Designing a minibinder against a Clostridium GntR family regulator

The target was a transcriptional regulator of the GntR family from Clostridium, or possibly one domain of it.

Target sequence: MLRVDPRSSTPIYKQIEFRIKELILKGALKSGEKLPSVREMAVLLTINPNTISKAYGNLEREGIIETLRGKGTFITANYKGSVDEKKMEYIREVLKTIILEASYSGIDKEEFINIVKQIFSEIRSEKV

The binder was a small protein of 63 residues and three helices.

Starting sequence: SLSLAAQSVLAARRIAKSLAGSPRMARQIEQLERDFVEALRRSDDSRGVSRRFFRKLLRIVRQ

Backbone model:
Amino acid sequence: MLRVDPRSSTPIYKQIEFRIKELILKGALKSGEKLPSVREMAVLLTINPNTISKAYGNLEREGIIETLRGKGTFITANYKGSVDEKKMEYIREVLKTIILEASYSGIDKEEFINIVKQIFSEIRSEKV
Amino acid sequence: SLSLAAQSVLAARRIAKSLAGSPRMARQIEQLERDFVEALRRSDDSRGVSRRFFRKLLRIVRQ
């Protein structure tokens, strides 16, 4: 069975968005490539089509995918993530929260940095 | 040089592999891609081959 967890505190549509973004970051899904239709994804994951449609809609609003009428849904051909001031501030705020939680758990700066390095390696080492 | 139907099945396979609940399922999905590419090479019916292999992917992920 595929690992989409309906009991997670993360909504299912966000789990799908995250996985697609992760595969794009790894190069396993390339710009210009066709994604499965909403219906095909719903059948594949055994998930309500409306949930897939919500995930695809969010990815499209972010400019990560685009739908070409009569042809399907594609990873944006010219996608290149860029950091604006608002996105940077959001990233910093989330990171501060994580660092505070890590500090209260006894993880010091050096260990935290090593965890970050490991996560980057894990994302890059999964090839498809 | 892949058809749109074939691209869609390969994307579906990569998404399914990333969500595989076991190493056995991940290996089955990986082998499916190799078989799919070979079947595409031997057939001029890319859409038919793609539909057949999408159904095979479904059988793997639902076991």

The site on the target included the N-terminal residues M1 to V4, a helix bearing R19 and L23, a loop from A28 to S37, and the helical stretch from E40 to L45. The binder met it mainly through its first and third helices.

All structures and binding effects described here were computed, and none was measured in a laboratory. Each step made replacements in the binder and was compared with the working design, the best up to that point, which changed only where stated.

1. The first step changed L to E at position 4, S to A at position 8 and A to S at position 11. The leucine had rested on target K34 and F74, the serine had touched K34 and hydrogen-bonded to E40, and the alanine had lain against L35 and P36. Predicted binding was essentially unchanged. Binder A8 lost the bond to target E40, while binder S11 gained one to the target's K34 backbone, possibly in compensation.

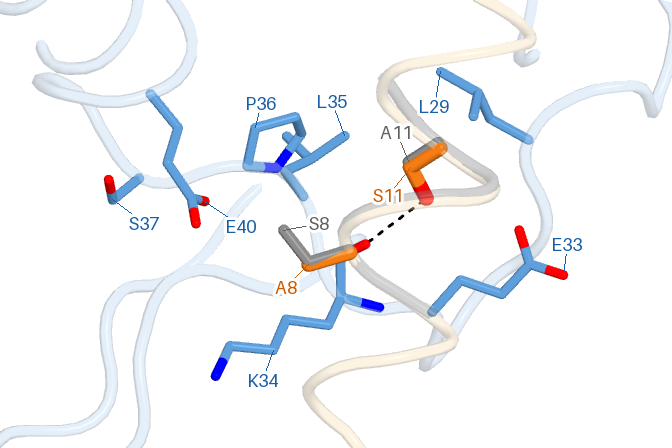
Binder replacements A to S at 11 and S to A at 8 near target K34, P36 and E40, with old side chains gray, new ones orange and target residues blue. Here and below, any dashes link polar atoms that lie close in one sampled model; some don't hold up in repeat predictions, and the text doesn't count them.

2. G became P at position 21, a loop residue whose backbone had hydrogen-bonded to that of target M1. The replacement was predicted to be harmless, though no gain. Proline, which lacks a backbone NH, only grazed target M1, and binder M25 also lost its contact there. These contacts seemed dispensable.

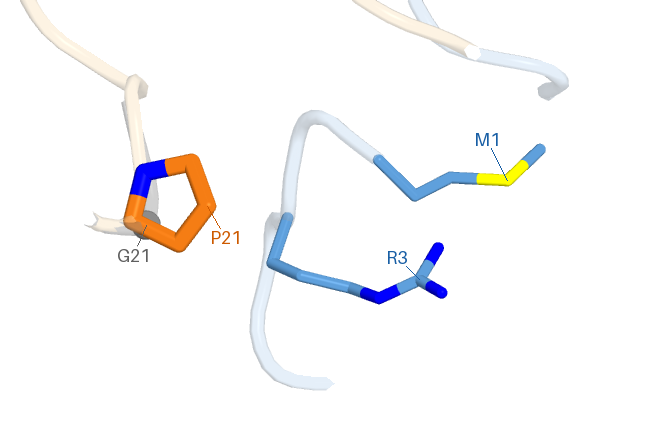
G to P at position 21, beside target M1 and R3.

3. S to A at position 8 was now tried alone, removing the hydroxyl from a residue that touched target K34 and bonded to E40. Predicted binding was much weaker, and no reliable bound arrangement emerged. The lost hydrogen bond may have mattered, but step 1 had tolerated the same loss, so the effect apparently depended on neighboring residues.

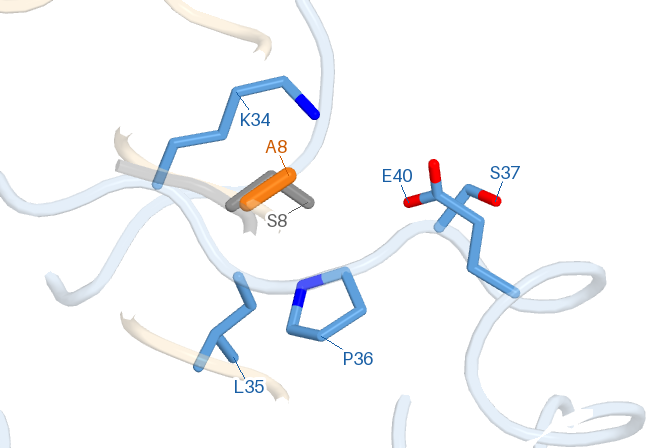
S to A at position 8, overlaid on the earlier pose near target K34 and E40.

4. L became M at position 19, where leucine had packed against target L2, V4, R19 and L45 and shared a backbone hydrogen bond with R3. Predicted binding improved, and methionine entered the working design. Its partners were the same, so the contacts alone did not explain the gain. The flexible, unbranched chain may have fitted this largely nonpolar pocket more comfortably.

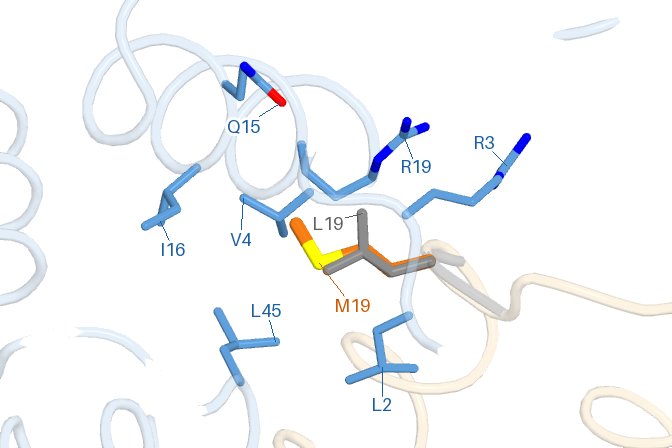
L to M at position 19, among target L2, V4, R19 and L45.

5. In the third helix, L became G at position 58, which had covered target V43 and L44. Predicted binding was weaker. Glycine hardly reached L44, and although some contacts formed elsewhere, the first helix lost its hold on target P36 and E40. Removing nonpolar cover and adding a residue that favors helices poorly probably both contributed.

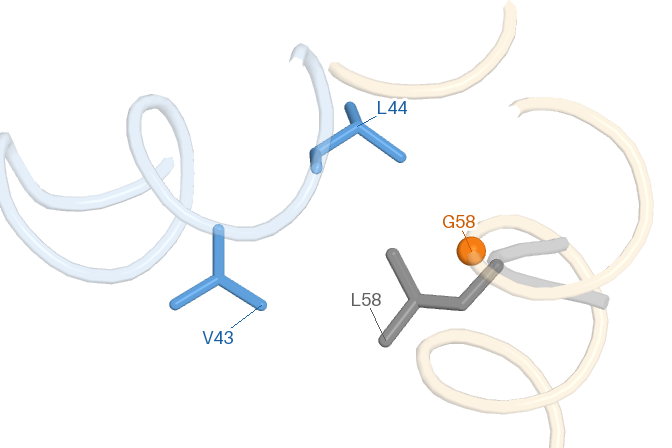
L to G at position 58, opposite target V43 and L44.

6. A became Q at position 16, where the methyl group had sat against target L2 and L44. This was predicted to destabilize the complex greatly, and the binder could not be placed with confidence. A long polar side chain was probably a poor match for the narrow space by these leucines.

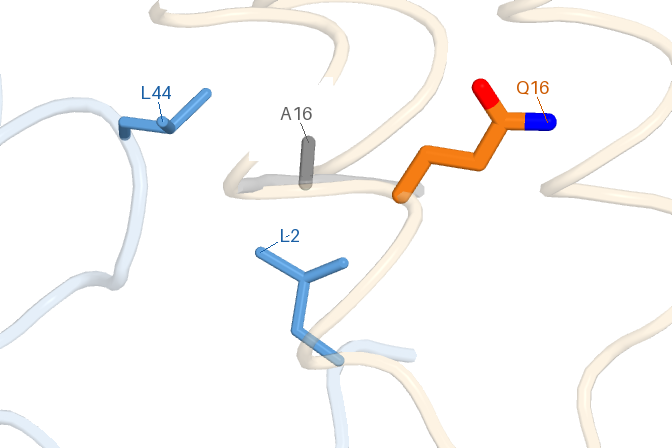
A to Q at position 16, overlaid on the earlier pose near target L2 and L44.

7. This step combined S to Q at position 8, R to K at position 14 and L to D at position 57. The serine had bonded to target E40, the arginine to the A28 backbone and the E33 carboxylate, and the leucine had packed on L44. Predicted binding fell sharply, leaving no dependable pose. Placing a charge against target L44 was a plausible cause, but the replacements were not separated.

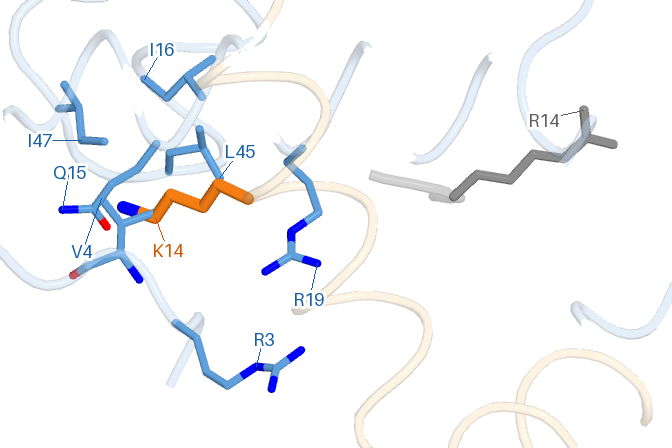
R to K at position 14, overlaid on the earlier pose, with target R3, V4, R19 and L45 among the residues drawn.

8. A became M at position 11, which had nestled against target L35 and P36. The change was predicted to be very harmful. Methionine also reached target L29, E33 and K34, but binder Q7 lost its bond to the K34 backbone, and binder L4 and I15 parted from target F74 and L23. The extra bulk probably pushed the helix out of place.

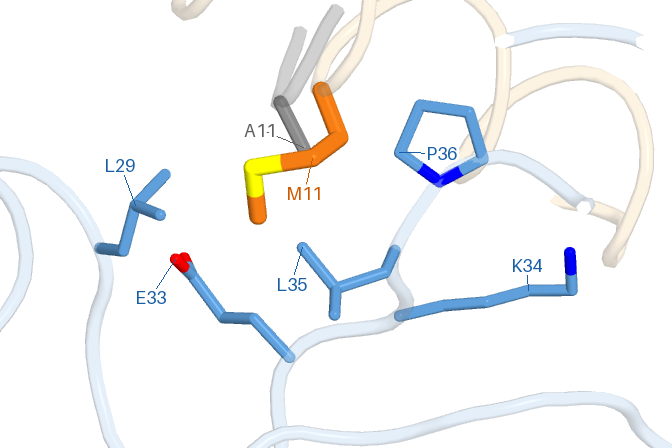
A to M at position 11, beside target L29 and E33 to P36.

9. Next came A to F at position 11, again replacing the methyl group against target L35 and P36. Predicted binding was greatly reduced, with no convincing docked structure. Like methionine, the rigid ring probably needed more room than the loop offered.

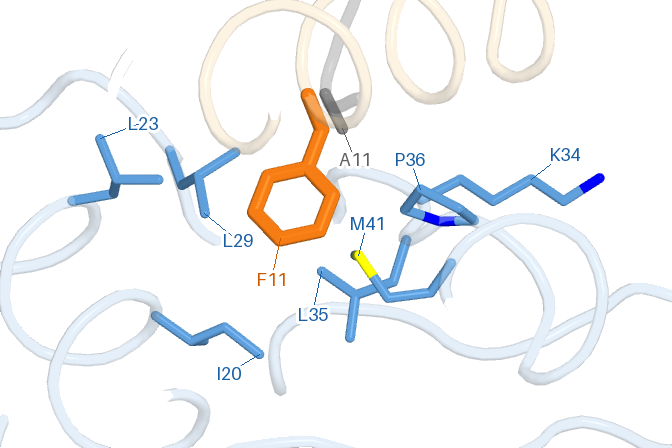
A to F at position 11, near target L29, L35, P36 and M41.

10. The replacements were L to D at position 4, M to L at position 19 and G to D at position 21. The old residues had touched, respectively, target K34 and F74, the pocket around V4, and the M1 backbone. Predicted binding was far weaker. Binder D21 still bonded to target M1, but contacts with target F74, V4 and P36 disappeared. Undoing step 4 probably accounted for some of the loss.

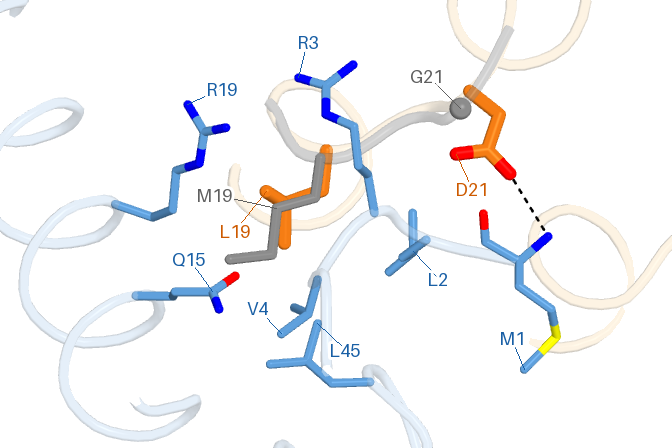
M to L at position 19 and G to D at 21, near target M1 to V4, R19 and L45.

11. R became H at position 62, where arginine only brushed target V43 in the working design. The replacement was predicted to stabilize the complex and was kept. Histidine packed on target V43 and hydrogen-bonded to its backbone and to T46, although binder A11 slipped from target P36. The compact ring seemed well suited to the end of this target helix.

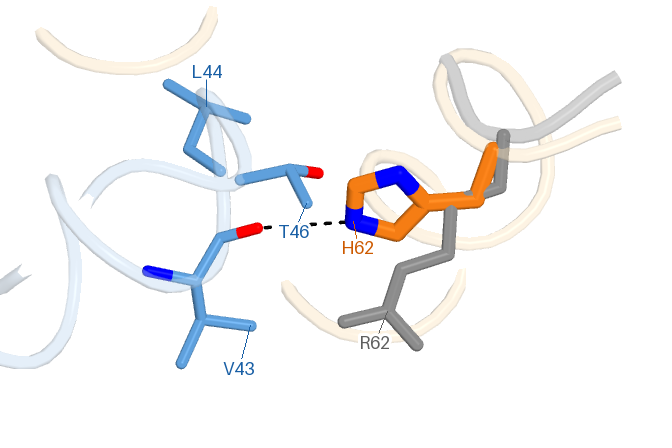
R to H at position 62, beside target V43, L44 and T46.

12. S became V at position 8, whose serine had touched target K34 and bonded to E40. Predicted binding dropped steeply, and no trustworthy pose was found. Valine could not donate that hydrogen bond, and its branched side chain may also have crowded the loop.

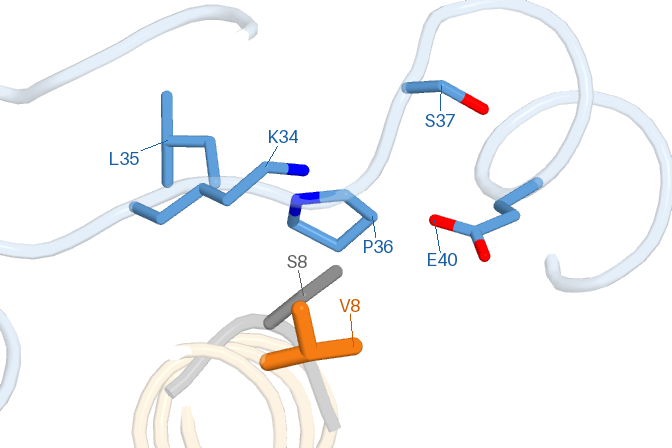
S to V at position 8, overlaid on the earlier pose near target K34, P36 and E40.

13. Q to E at position 7 came with R to L at position 13 and M to D at position 25. The glutamine had bonded to the target's K34 backbone, the arginine had no steady partner, and the methionine had packed on target M1. Predicted binding was stronger, and all three joined the working design. Binder E7 kept the bond and added packing on target K34, binder D25 bonded to the target's M1 backbone, and binder L13 made no lasting contact. Acidic groups may have suited the lysine and the target's N-terminus, but no replacement could be credited individually.

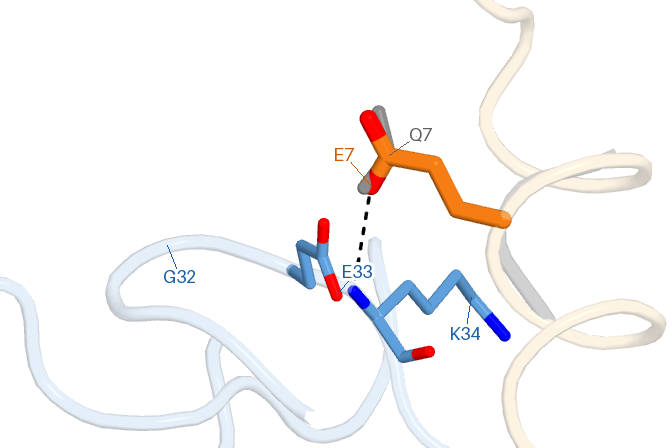
Q to E at position 7, beside target G32, E33 and K34.

14. This step changed L to F at position 4, M to W at position 19 and G to P at position 21. The leucine had touched target K34 and F74, the methionine V4, R19 and L45, and the glycine had bonded to M1 and R3. The set was predicted to be highly destabilizing and gave no confident placement. Since proline had been tolerated in step 2, suspicion fell on the aromatics, particularly tryptophan in a pocket suited to methionine.

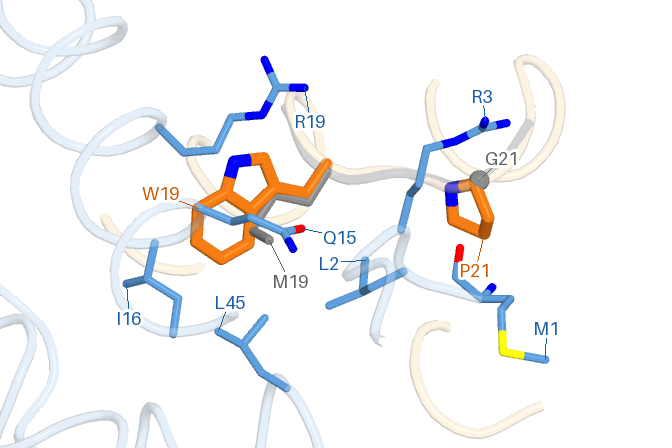
M to W at position 19 and G to P at 21, overlaid on the earlier pose near target M1 to R3, R19 and L45.

15. R became G at position 14. The arginine had packed on target A28 and bonded to its backbone, while lying near the like charge of K30. Predicted binding was much reduced, and the pose became uncertain. Losing those contacts and loosening the helix probably outweighed any relief from repulsion.

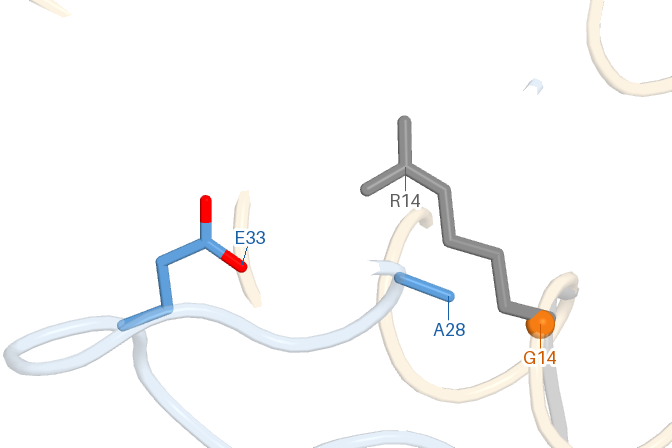
R to G at position 14, overlaid on the earlier pose near target A28 and E33.

16. A to I at position 11 was combined with V to L at position 61 and H to N at position 62. The alanine had touched target L35 and P36, the valine L2, and the histidine V43 and T46. Together they were predicted to be severely harmful, with no reliable complex. Crowding at position 11 would fit steps 8 and 9, though the other changes may have contributed.

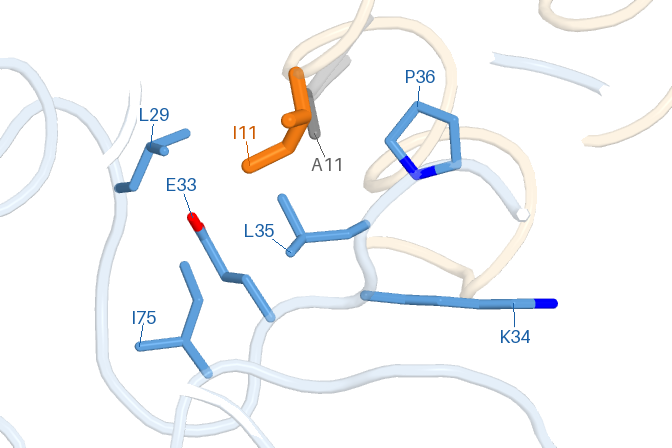
A to I at position 11, near target L29, L35 and P36.

17. The replacements were A to V at position 12, I to V at position 15 and V to I at position 61. The alanine had skimmed target P36 and L44, the isoleucine had packed on L23 and M41, and the valine on L2. Predicted binding was far weaker, without a credible pose. These modest size changes may have crowded one spot and left a gap at another, but their effects were not isolated.

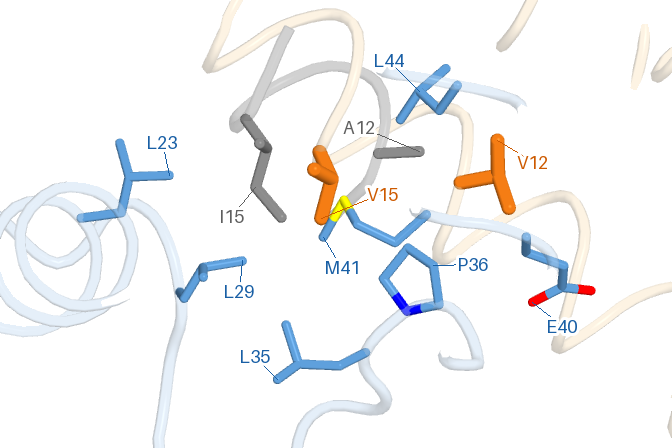
I to V at position 15 and A to V at 12, near target L23, P36, M41 and L44.

18. L to G at position 4 came with E to Q at position 7 and S to A at position 8. All three old residues had touched target K34, with the leucine also on F74, the glutamate bonded to the K34 backbone and the serine to E40. Predicted binding stayed about level. Glutamine kept the backbone bond, while glycine and alanine made only faint contacts. As in step 1, alanine at 8 was tolerated when position 4 also changed, for reasons the contacts did not reveal.

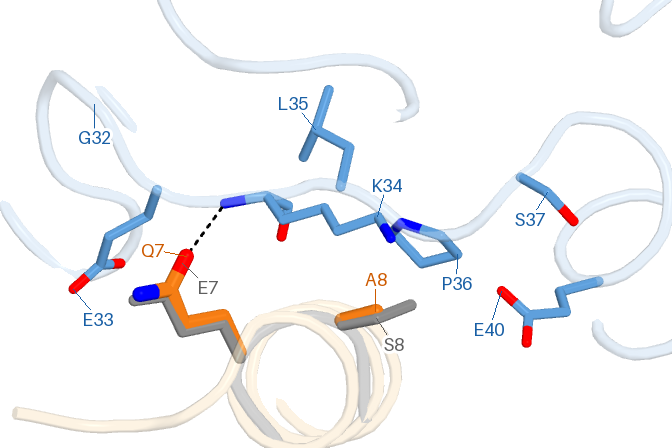
S to A at position 8 and E to Q at 7, near target K34, P36 and E40.

The best design was the one from step 13, carrying E7, L13, M19, D25 and H62. Its modelled interface was confident, and its predicted binding was much stronger than at the start.

Final sequence: SLSLAAESVLAALRIAKSMAGSPRDARQIEQLERDFVEALRRSDDSRGVSRRFFRKLLRIVHQ

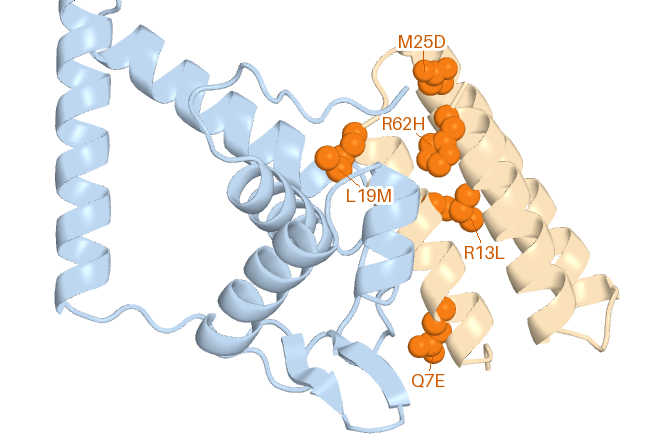
The final complex, with the target pale blue, the binder pale orange and the side chains that differ from the start as orange spheres.

The predictions favored a first helix lying close to the target, with small residues at binder positions 11 and 16. Nonpolar side chains carried the core: methionine at 19 against target V4, R19 and L45, and leucine at 58 over V43 and L44. Isoleucine at 15, leucine at 57 and valine at 61 added packing, though none was tested alone.

Around that core, the predictions favored arginine at 14 for target A28, histidine at 62 for V43 and T46, and serine at 8 as the safest partner for E40. Acidic residues at 7 and 25 were favored only as part of a group with leucine at 13. The changes to avoid were bulk at 11, a long polar chain at 16, glycine at 14 or 58, and valine or an unaccompanied alanine at 8.